# A minibinder against a RelE/ParE family toxin

The target was a bacterial toxin of the RelE/ParE family, the toxic partner in a type II toxin-antitoxin system.

Target sequence: MKYQVRFPGHSIEKKFEKFLLKIHPVSLQEEIMQDLSKLADNPRPYGEKAFKKLKLPIQFYQYVAQYRIRIGDYRMLYDVDDEKKIVWILALRRRSEKTYRT

The starting design was a helical minibinder of 66 residues.

Starting sequence: MNNAQVVNFTFTKLKLVRDLRKAGRHRDAERVRKATIGALESFAKNLPLNGITHFIIRQALKQLRS

Predicted starting complex, target first:
Amino acid sequence: MKYQVRFPGHSIEKKFEKFLLKIHPVSLQEEIMQDLSKLADNPRPYGEKAFKKLKLPIQFYQYVAQYRIRIGDYRMLYDVDDEKKIVWILALRRRSEKTYRT
Amino acid sequence: MNNAQVVNFTFTKLKLVRDLRKAGRHRDAERVRKATIGALESFAKNLPLNGITHFIIRQALKQLRS
Repeated sequence: MKYQVRFPGHSIEKKFEKFLLKIHPVSLQEEIMQDLSKLADNPRPYGEKAFKKLKLPIQFYQYVAQYRIRIGDYRMLYDVDDEKKIVWILALRRRSEKTYRT
Repeated sequence: MNNAQVVNFTFTKLKLVRDLRKAGRHRDAERVRKATIGALESFAKNLPLNGITHFIIRQALKQLRS
């Protein structure tokens, strides 16, 4: 079963690209892009530690990020529309260590 | 070539360029860089690639041309 992996619009794509280009080392950018391409074949990689369904989904315009994939210090936020067979890529964010207290 | 093959080609060549540079093989790295740019431009023009594969090609070309 194959999904299309898409950005919802130009603005989201440009924000994602701008953030991606600042990430170092460059091999980490490549890892993120490889994870993008993998979502077409498996939009919910259950069992992988990097994958999580968010407890509190995050709003992006008219889309809601229900899932994240962790790559190093970063996370990719996305949603899945099973009816249309689309994975909506919504954001690339740095993981926040400041909000986690032990 | 399909989307998966193009994606694999792209990352394989990016890594090869980096590895050749790290080994001090700069003329070989330049040869691979230039050939890869040409191949990726051809794939983007001639193959029915999806939007994410086009996005990946654009990022790779930015790296190779910088």

The site lay mainly along the target's helices. It combined nonpolar residues (Phe16, Leu20, Leu21, Val26, Met33 and Leu36) with acidic ones (Glu13, Glu17 and Glu30) and neutral polar ones (Ser27, Gln29, Gln34 and Ser37). A strand supplied Val5, and loops supplied Met1 and Phe7. The binder faced this surface with its first and third helices.

All structures and binding effects described here were computed, and none was measured. Each variant was made by editing the best design so far, called the reference, and was compared with it.

Variant 1. Val7 to Ile, in the binder's first helix, was predicted to improve binding. Valine had only grazed the target's Ser37, whereas isoleucine, longer by one carbon, rested against it. Elsewhere, the binder's Arg18 reached target Ser27, its Arg58 added a salt bridge to target Glu17, and its Gln59 met target Leu20. The gain may have come from these wider adjustments as much as from the edited side chain. This variant became the reference.

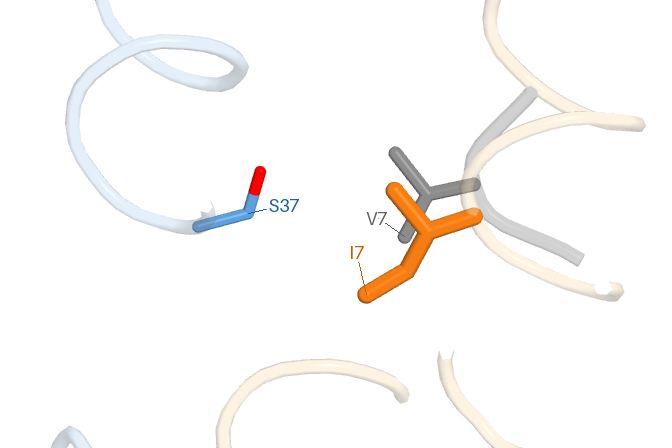
Binder Val7 to Ile beside target Ser37, with the old side chain in gray, the new one in orange and the target in blue, as in all close-ups. Dashes in these pictures mark polar contacts in a single prediction; the description keeps to bonds found in a majority of the models.

Variant 2. Lys62 to Tyr, in the third helix, scored far below the reference. Lysine had formed a salt bridge with the target's Glu17 and lain against its Leu21, an arrangement suited to a flexible carbon chain with a charged tip. The variant could not be placed reliably on the target, so tyrosine's contacts were unknown. Loss of the positive charge was a plausible cause, as was the bulk of the ring.

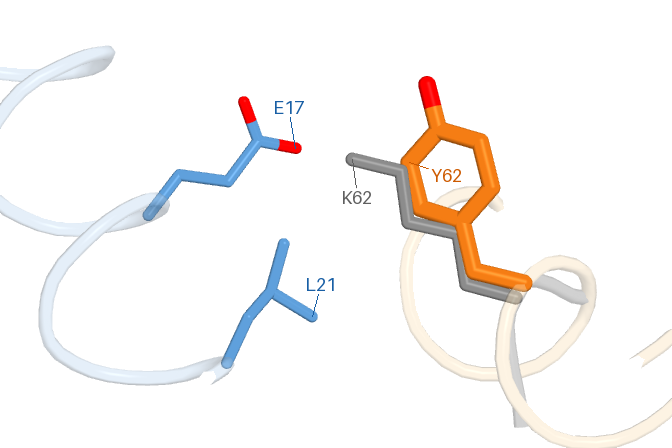
Binder Lys62 to Tyr near target Glu17 and Leu21, with the variant laid onto the earlier design's pose.

Variant 3. With Leu14 to Met and Arg18 to Ile, both in the first helix, the modelled interaction became much weaker. Methionine lay against the target's Glu30, as leucine had. Isoleucine kept no lasting hold on the target, giving up arginine's salt bridge with Glu30 and its contact with Ser27. The bridge from binder Arg58 to target Glu17 also disappeared. The contacts pointed toward the loss of arginine, although the two edits were not separated.

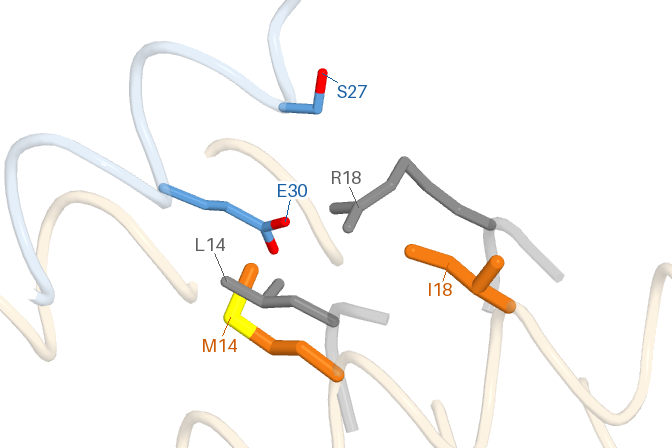
Binder Arg18 to Ile and Leu14 to Met, with target Ser27 and Glu30.

Variant 4. Phe55 to Leu together with Arg58 to His ranked far lower. In the third helix, the phenylalanine had been surrounded by the target's Phe7, Glu13, Phe16, Glu17, Leu20 and Leu36, while the arginine had bridged to Glu13 and Glu17. No dependable model of the complex emerged. Leucine offers less surface than phenylalanine, and histidine is shorter than arginine and mostly uncharged, so either edit could have been responsible.

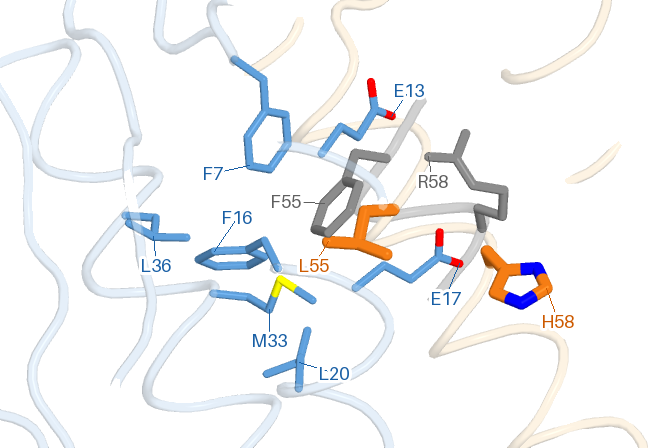
Binder Phe55 to Leu and Arg58 to His, with target residues including Phe7, Glu13, Phe16, Glu17 and Leu20.

Variant 5. The pair Asp28 to Glu and Ile52 to Phe outperformed the reference in silico. Binder residue 28, in the second helix, had no persistent contact with the target in either form. In the third helix, Ile52 had touched the target's Val5, Phe7 and Leu36. Phenylalanine kept Val5 and Leu36, left Phe7, and reached Ser37 and Ile89. Meanwhile, binder Ile7 lost target Ser37 and binder Phe55 lost target Leu36. Better filling of a largely nonpolar patch was the likelier explanation, but an effect of Glu28 could not be excluded. Both edits were carried forward.

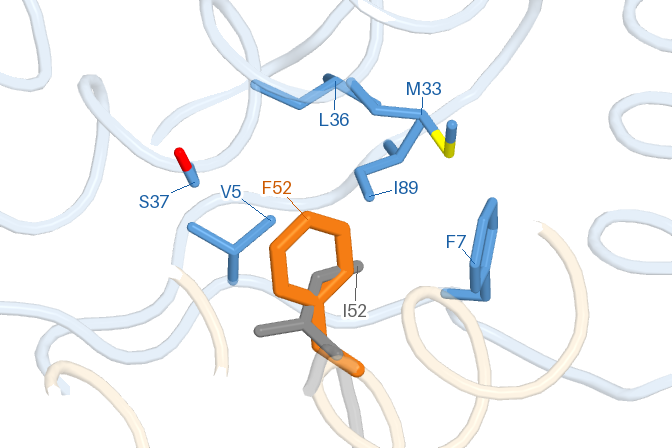
Binder Ile52 to Phe, with target residues including Val5, Phe7, Leu36, Ser37 and Ile89.

Variant 6. Leu14 to Val was predicted to impair binding. Leucine had leaned on the target's Glu30, which the shorter valine hardly reached. The binder's Phe52 gained a backbone hydrogen bond with target Val5, but its Arg18, Arg58 and Gln59 lost contacts with target Ser27, Glu17 and Leu20, respectively. Reduced reach, perhaps together with valine's lower preference for helices, may have loosened the fit.

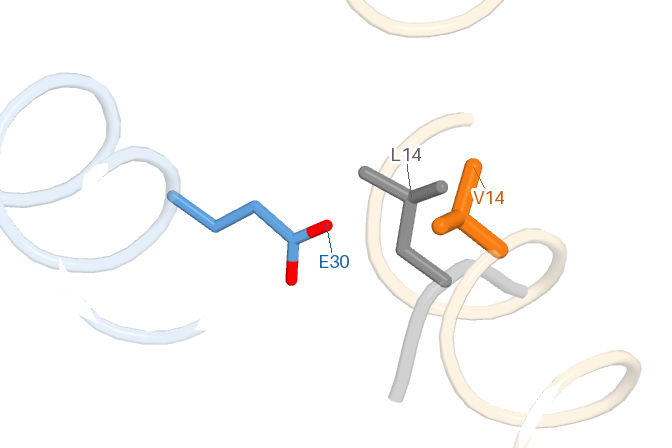
Binder Leu14 to Val beside target Glu30.

Variant 7. Lys15 to Trp, combined with Gln63 to Asn, scored below the reference. In the first helix, lysine had only brushed the target's Glu30, and the large tryptophan did little more with Glu30 and Gln34. In the third helix, asparagine exchanged glutamine's contact with target Val26 for a hydrogen bond to Glu30. Binder Gln59 also lost target Leu20. The new hydrogen bond apparently did not make up for the other changes, though the cost could not be assigned to either edit.

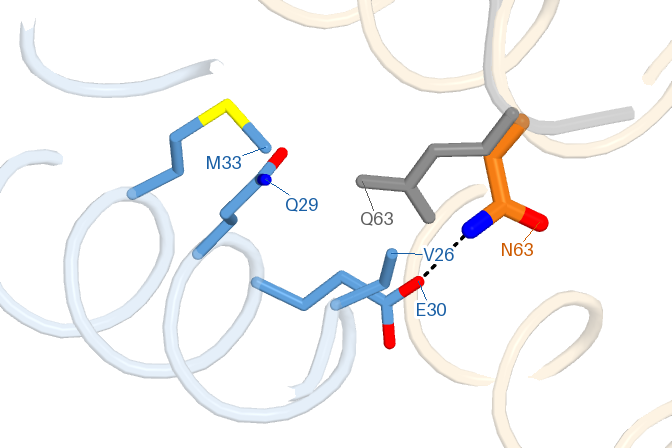
Binder Gln63 to Asn, with target Val26, Gln29, Glu30 and Met33.

Variant 8. The modelled interaction weakened sharply with Lys15 to Tyr and Gln59 to Lys. Tyrosine lay against the target's Gln34 and hydrogen-bonded to it. In the third helix, glutamine had hydrogen-bonded to target Glu17 while touching Leu20 and Met33, and lysine kept only Met33. The salt bridge from binder Lys62 to target Glu17 was lost too, as was the contact of binder Leu14 with target Glu30. The added lysine may have disturbed the arrangement around Glu17, but the tyrosine could have contributed.

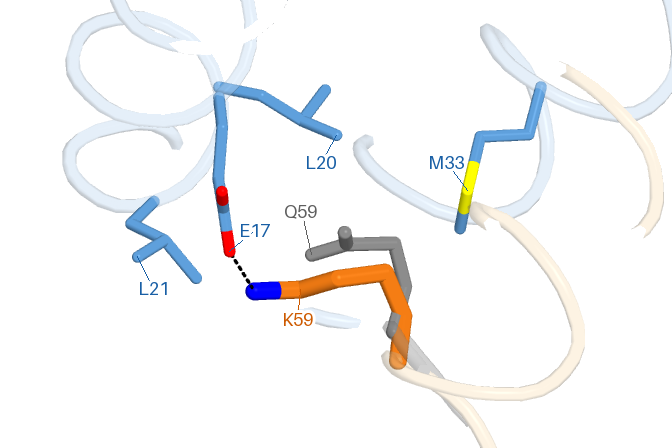
Binder Gln59 to Lys, with target Glu17, Leu20, Leu21 and Met33.

Variant 9. Phe11 to Thr with Gln59 to Tyr underperformed in silico. The first helix's phenylalanine had covered the target's Met33 and Gln34, whereas threonine offered only a hydrogen bond to Gln34. Tyrosine spread across target Leu20, Leu21, Gln29 and Met33 and hydrogen-bonded to Gln29, but left Glu17. Binder Arg58 also lost its bridge to that glutamate. Reduced nonpolar cover and poorer engagement of Glu17 were both possible causes.

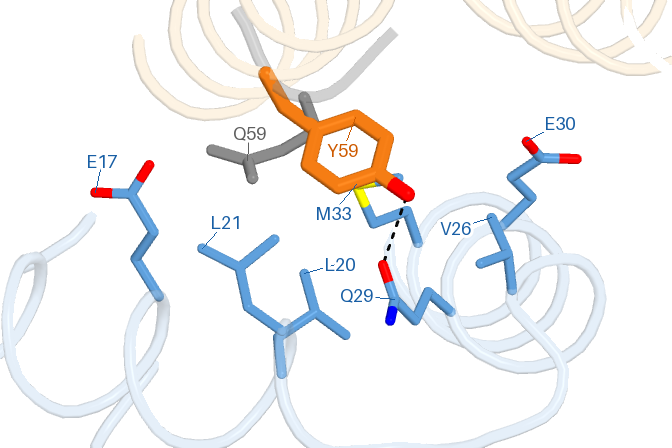
Binder Gln59 to Tyr, with target residues including Glu17, Leu20, Leu21, Gln29 and Met33.

Variant 10. Phe11 to Met and Gln63 to Glu together scored far below the reference. The original residues had met the target at Met33 and Gln34, and at Val26, respectively. The variant's position on the target was too uncertain for new contacts to be read. Methionine lacks the broad, rigid face of a ring, and glutamate might have been repelled by the target's nearby Glu30, but both explanations remained conjecture.

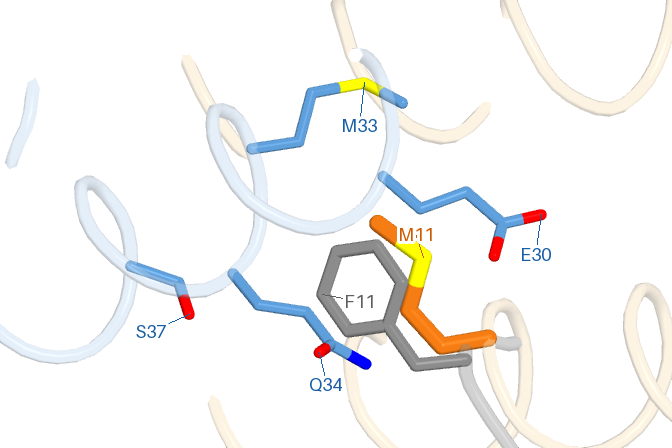
Binder Phe11 to Met, with target Glu30, Met33, Gln34 and Ser37.

Variant 11. Phe52 to Gln was predicted to impair binding severely. Of the ring's partners on the target, Val5, Leu36, Ser37 and Ile89, glutamine retained only Val5. The binder's Ile56 also lost target Met33. Because this edit stood alone, it showed that position 52 mattered in the model, probably because a polar amide was a poor substitute for a ring on a nonpolar surface.

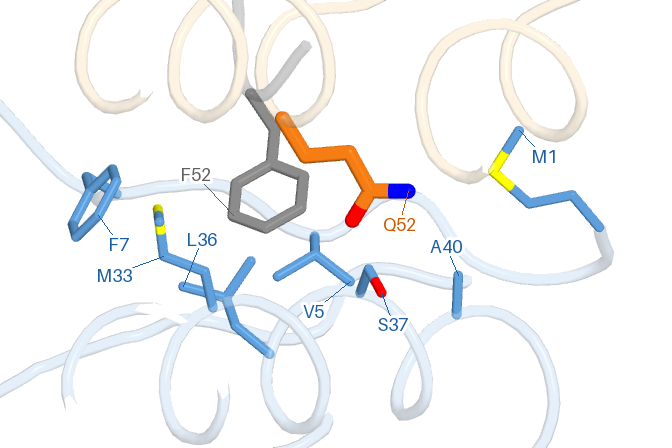
Binder Phe52 to Gln, with target residues including Val5, Phe7, Met33, Leu36 and Ser37.

Variant 12. The combination of Phe55 to Tyr and Gln59 to Arg ranked lower. Tyrosine preserved the ring's contacts with the target's Phe7, Glu13, Phe16 and Glu17, but not with Leu20. Arginine merely skimmed target Glu17 and Leu21, losing glutamine's hydrogen bond and its hold on Leu20 and Met33. Binder Arg58 lost its bridge to Glu17 as well. As with lysine, a positive charge at position 59 produced no salt bridge, though the added hydroxyl at position 55 may have shared the cost.

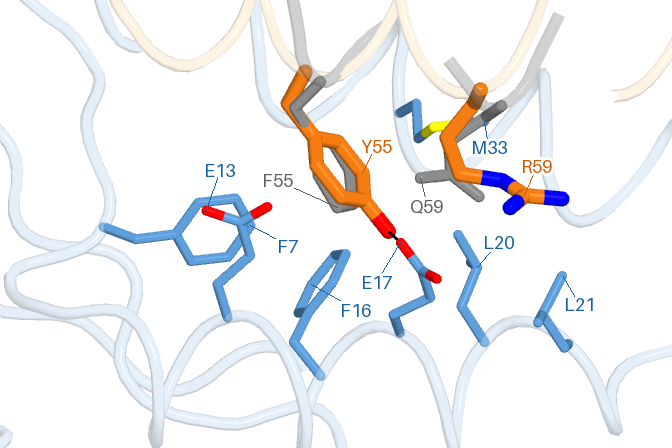
Binder Phe55 to Tyr and Gln59 to Arg, with target residues including Phe7, Phe16, Glu17, Leu20 and Met33.

Variant 13. Phe52 to Lys underperformed by a wide margin in silico. The edit removed the ring from the target's Val5, Leu36, Ser37 and Ile89, and no trustworthy bound arrangement was found. Burying a charge among nonpolar groups is generally costly. Together with the glutamine result, this suggested that the position needed a hydrophobic side chain.

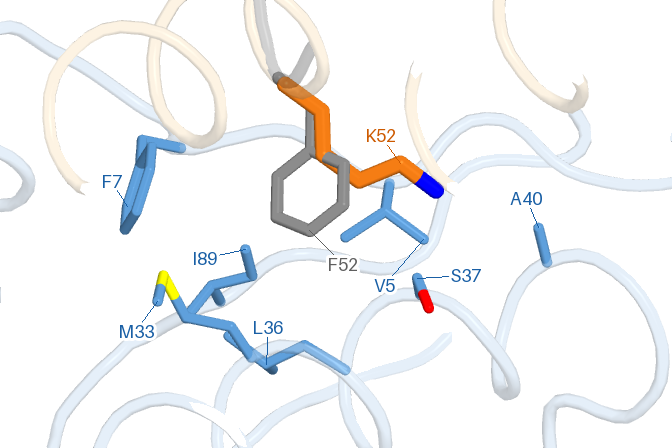
Binder Phe52 to Lys near target Val5, Leu36, Ser37 and Ile89, with the variant laid onto the earlier design's pose.

Variant 14. With Gln63 to Ile, the modelled interaction grew stronger. Isoleucine kept the contact with the target's Val26 and also settled against Glu30, although binder Phe55 lost target Leu20. A branched hydrocarbon plausibly suited the valine and the carbon portion of the glutamate better than an amide did. That reading also fitted the earlier paired variants carrying asparagine or glutamate here. This variant became the reference.

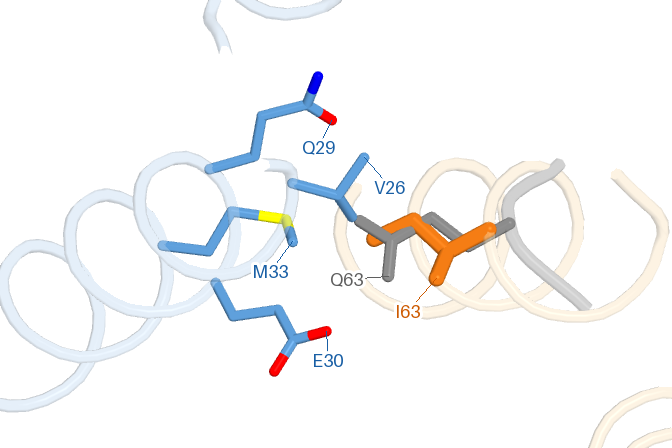
Binder Gln63 to Ile, with target Val26, Gln29, Glu30 and Met33.

Variant 15. Arg18 to Glu scored below the reference. Arginine had touched the target's Ser27 and formed a salt bridge with Glu30, and the edit replaced these contacts with a close approach of two negative charges. The result supported a preference for a positive residue here. The decline was smaller than in variant 3, which hinted that the missing salt bridge had not been that variant's only difficulty.

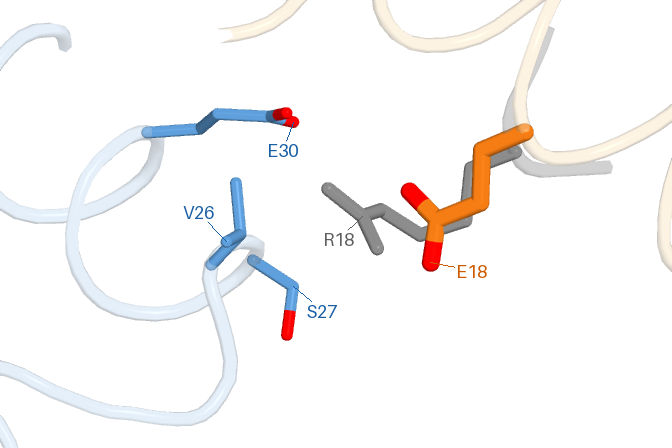
Binder Arg18 to Glu, with target Val26, Ser27 and Glu30.

Variant 16. Ala4 to Gly left the ranking essentially unchanged. Alanine, early in the first helix, had made only glancing contact with the target's Met1, and glycine made none that lasted. This peripheral methyl group appeared to contribute little. The reference was retained.

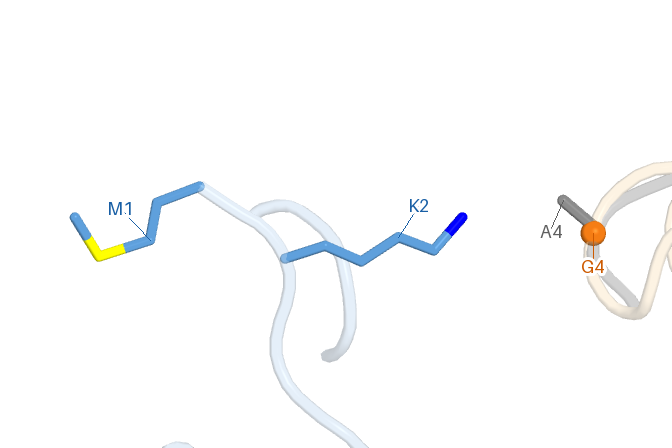
Binder Ala4 to Gly near target Met1 and Lys2.

Variant 17. Ile7 to Thr scored about level with the reference. By this stage isoleucine only grazed the target's Ser37, and threonine had no consistent partner. Whatever isoleucine had offered in variant 1 seemed to matter little once that contact had faded. The edit was not carried forward.

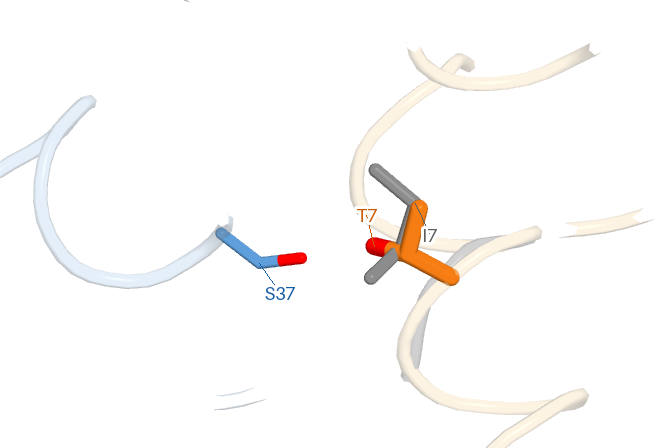
Binder Ile7 to Thr beside target Ser37.

The best design overall was variant 14, which carried Val7 to Ile, Asp28 to Glu, Ile52 to Phe and Gln63 to Ile. It ranked far higher than the starting design, and its interface was predicted with confidence.

Final sequence: MNNAQVINFTFTKLKLVRDLRKAGRHREAERVRKATIGALESFAKNLPLNGFTHFIIRQALKILRS

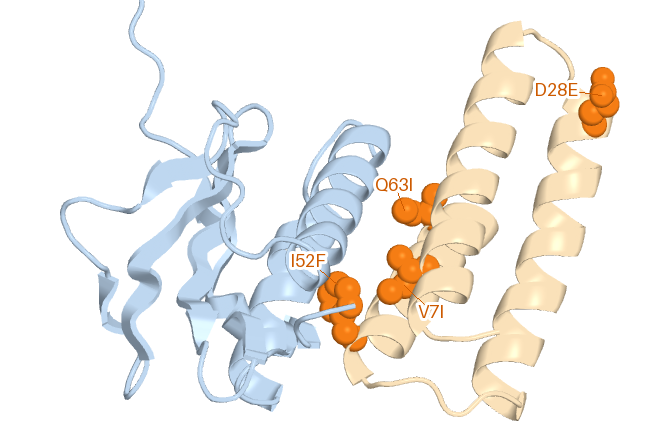
The whole final complex, with the target in pale blue, the binder in pale orange and the side chains that differ from the start as orange spheres.

The predictions favored a binder that covered the target's nonpolar patches with hydrophobic side chains. In the third helix, Phe52 lay against target Val5, Leu36 and Ser37, Phe55 against target Phe7 and Phe16, Ile56 against target Met33, and Ile63 against target Val26 and Glu30. In the first helix, Phe11 covered target Met33 and Gln34, and Leu14 reached target Glu30. The evidence was most direct at binder positions 14, 52 and 63, since positions 11 and 55 were edited only in pairs and position 56 was never varied.

The predictions also favored long, positively charged side chains opposite the target's glutamates: binder Arg18 for Glu30, Arg58 for Glu13 and Glu17, and Lys62 for Glu17. At binder position 59, every variant that replaced the neutral glutamine and its hydrogen bond to Glu17 ranked lower, although each carried a second edit.

The changes to avoid, on this computed evidence, were a polar or charged residue at binder position 52, a shorter side chain at 14, an acid at 18, and tyrosine in place of the lysine at 62. New hydrogen bonds did not rescue variants that lost established contacts, while the peripheral positions 4 and 7 tolerated smaller side chains in the final design.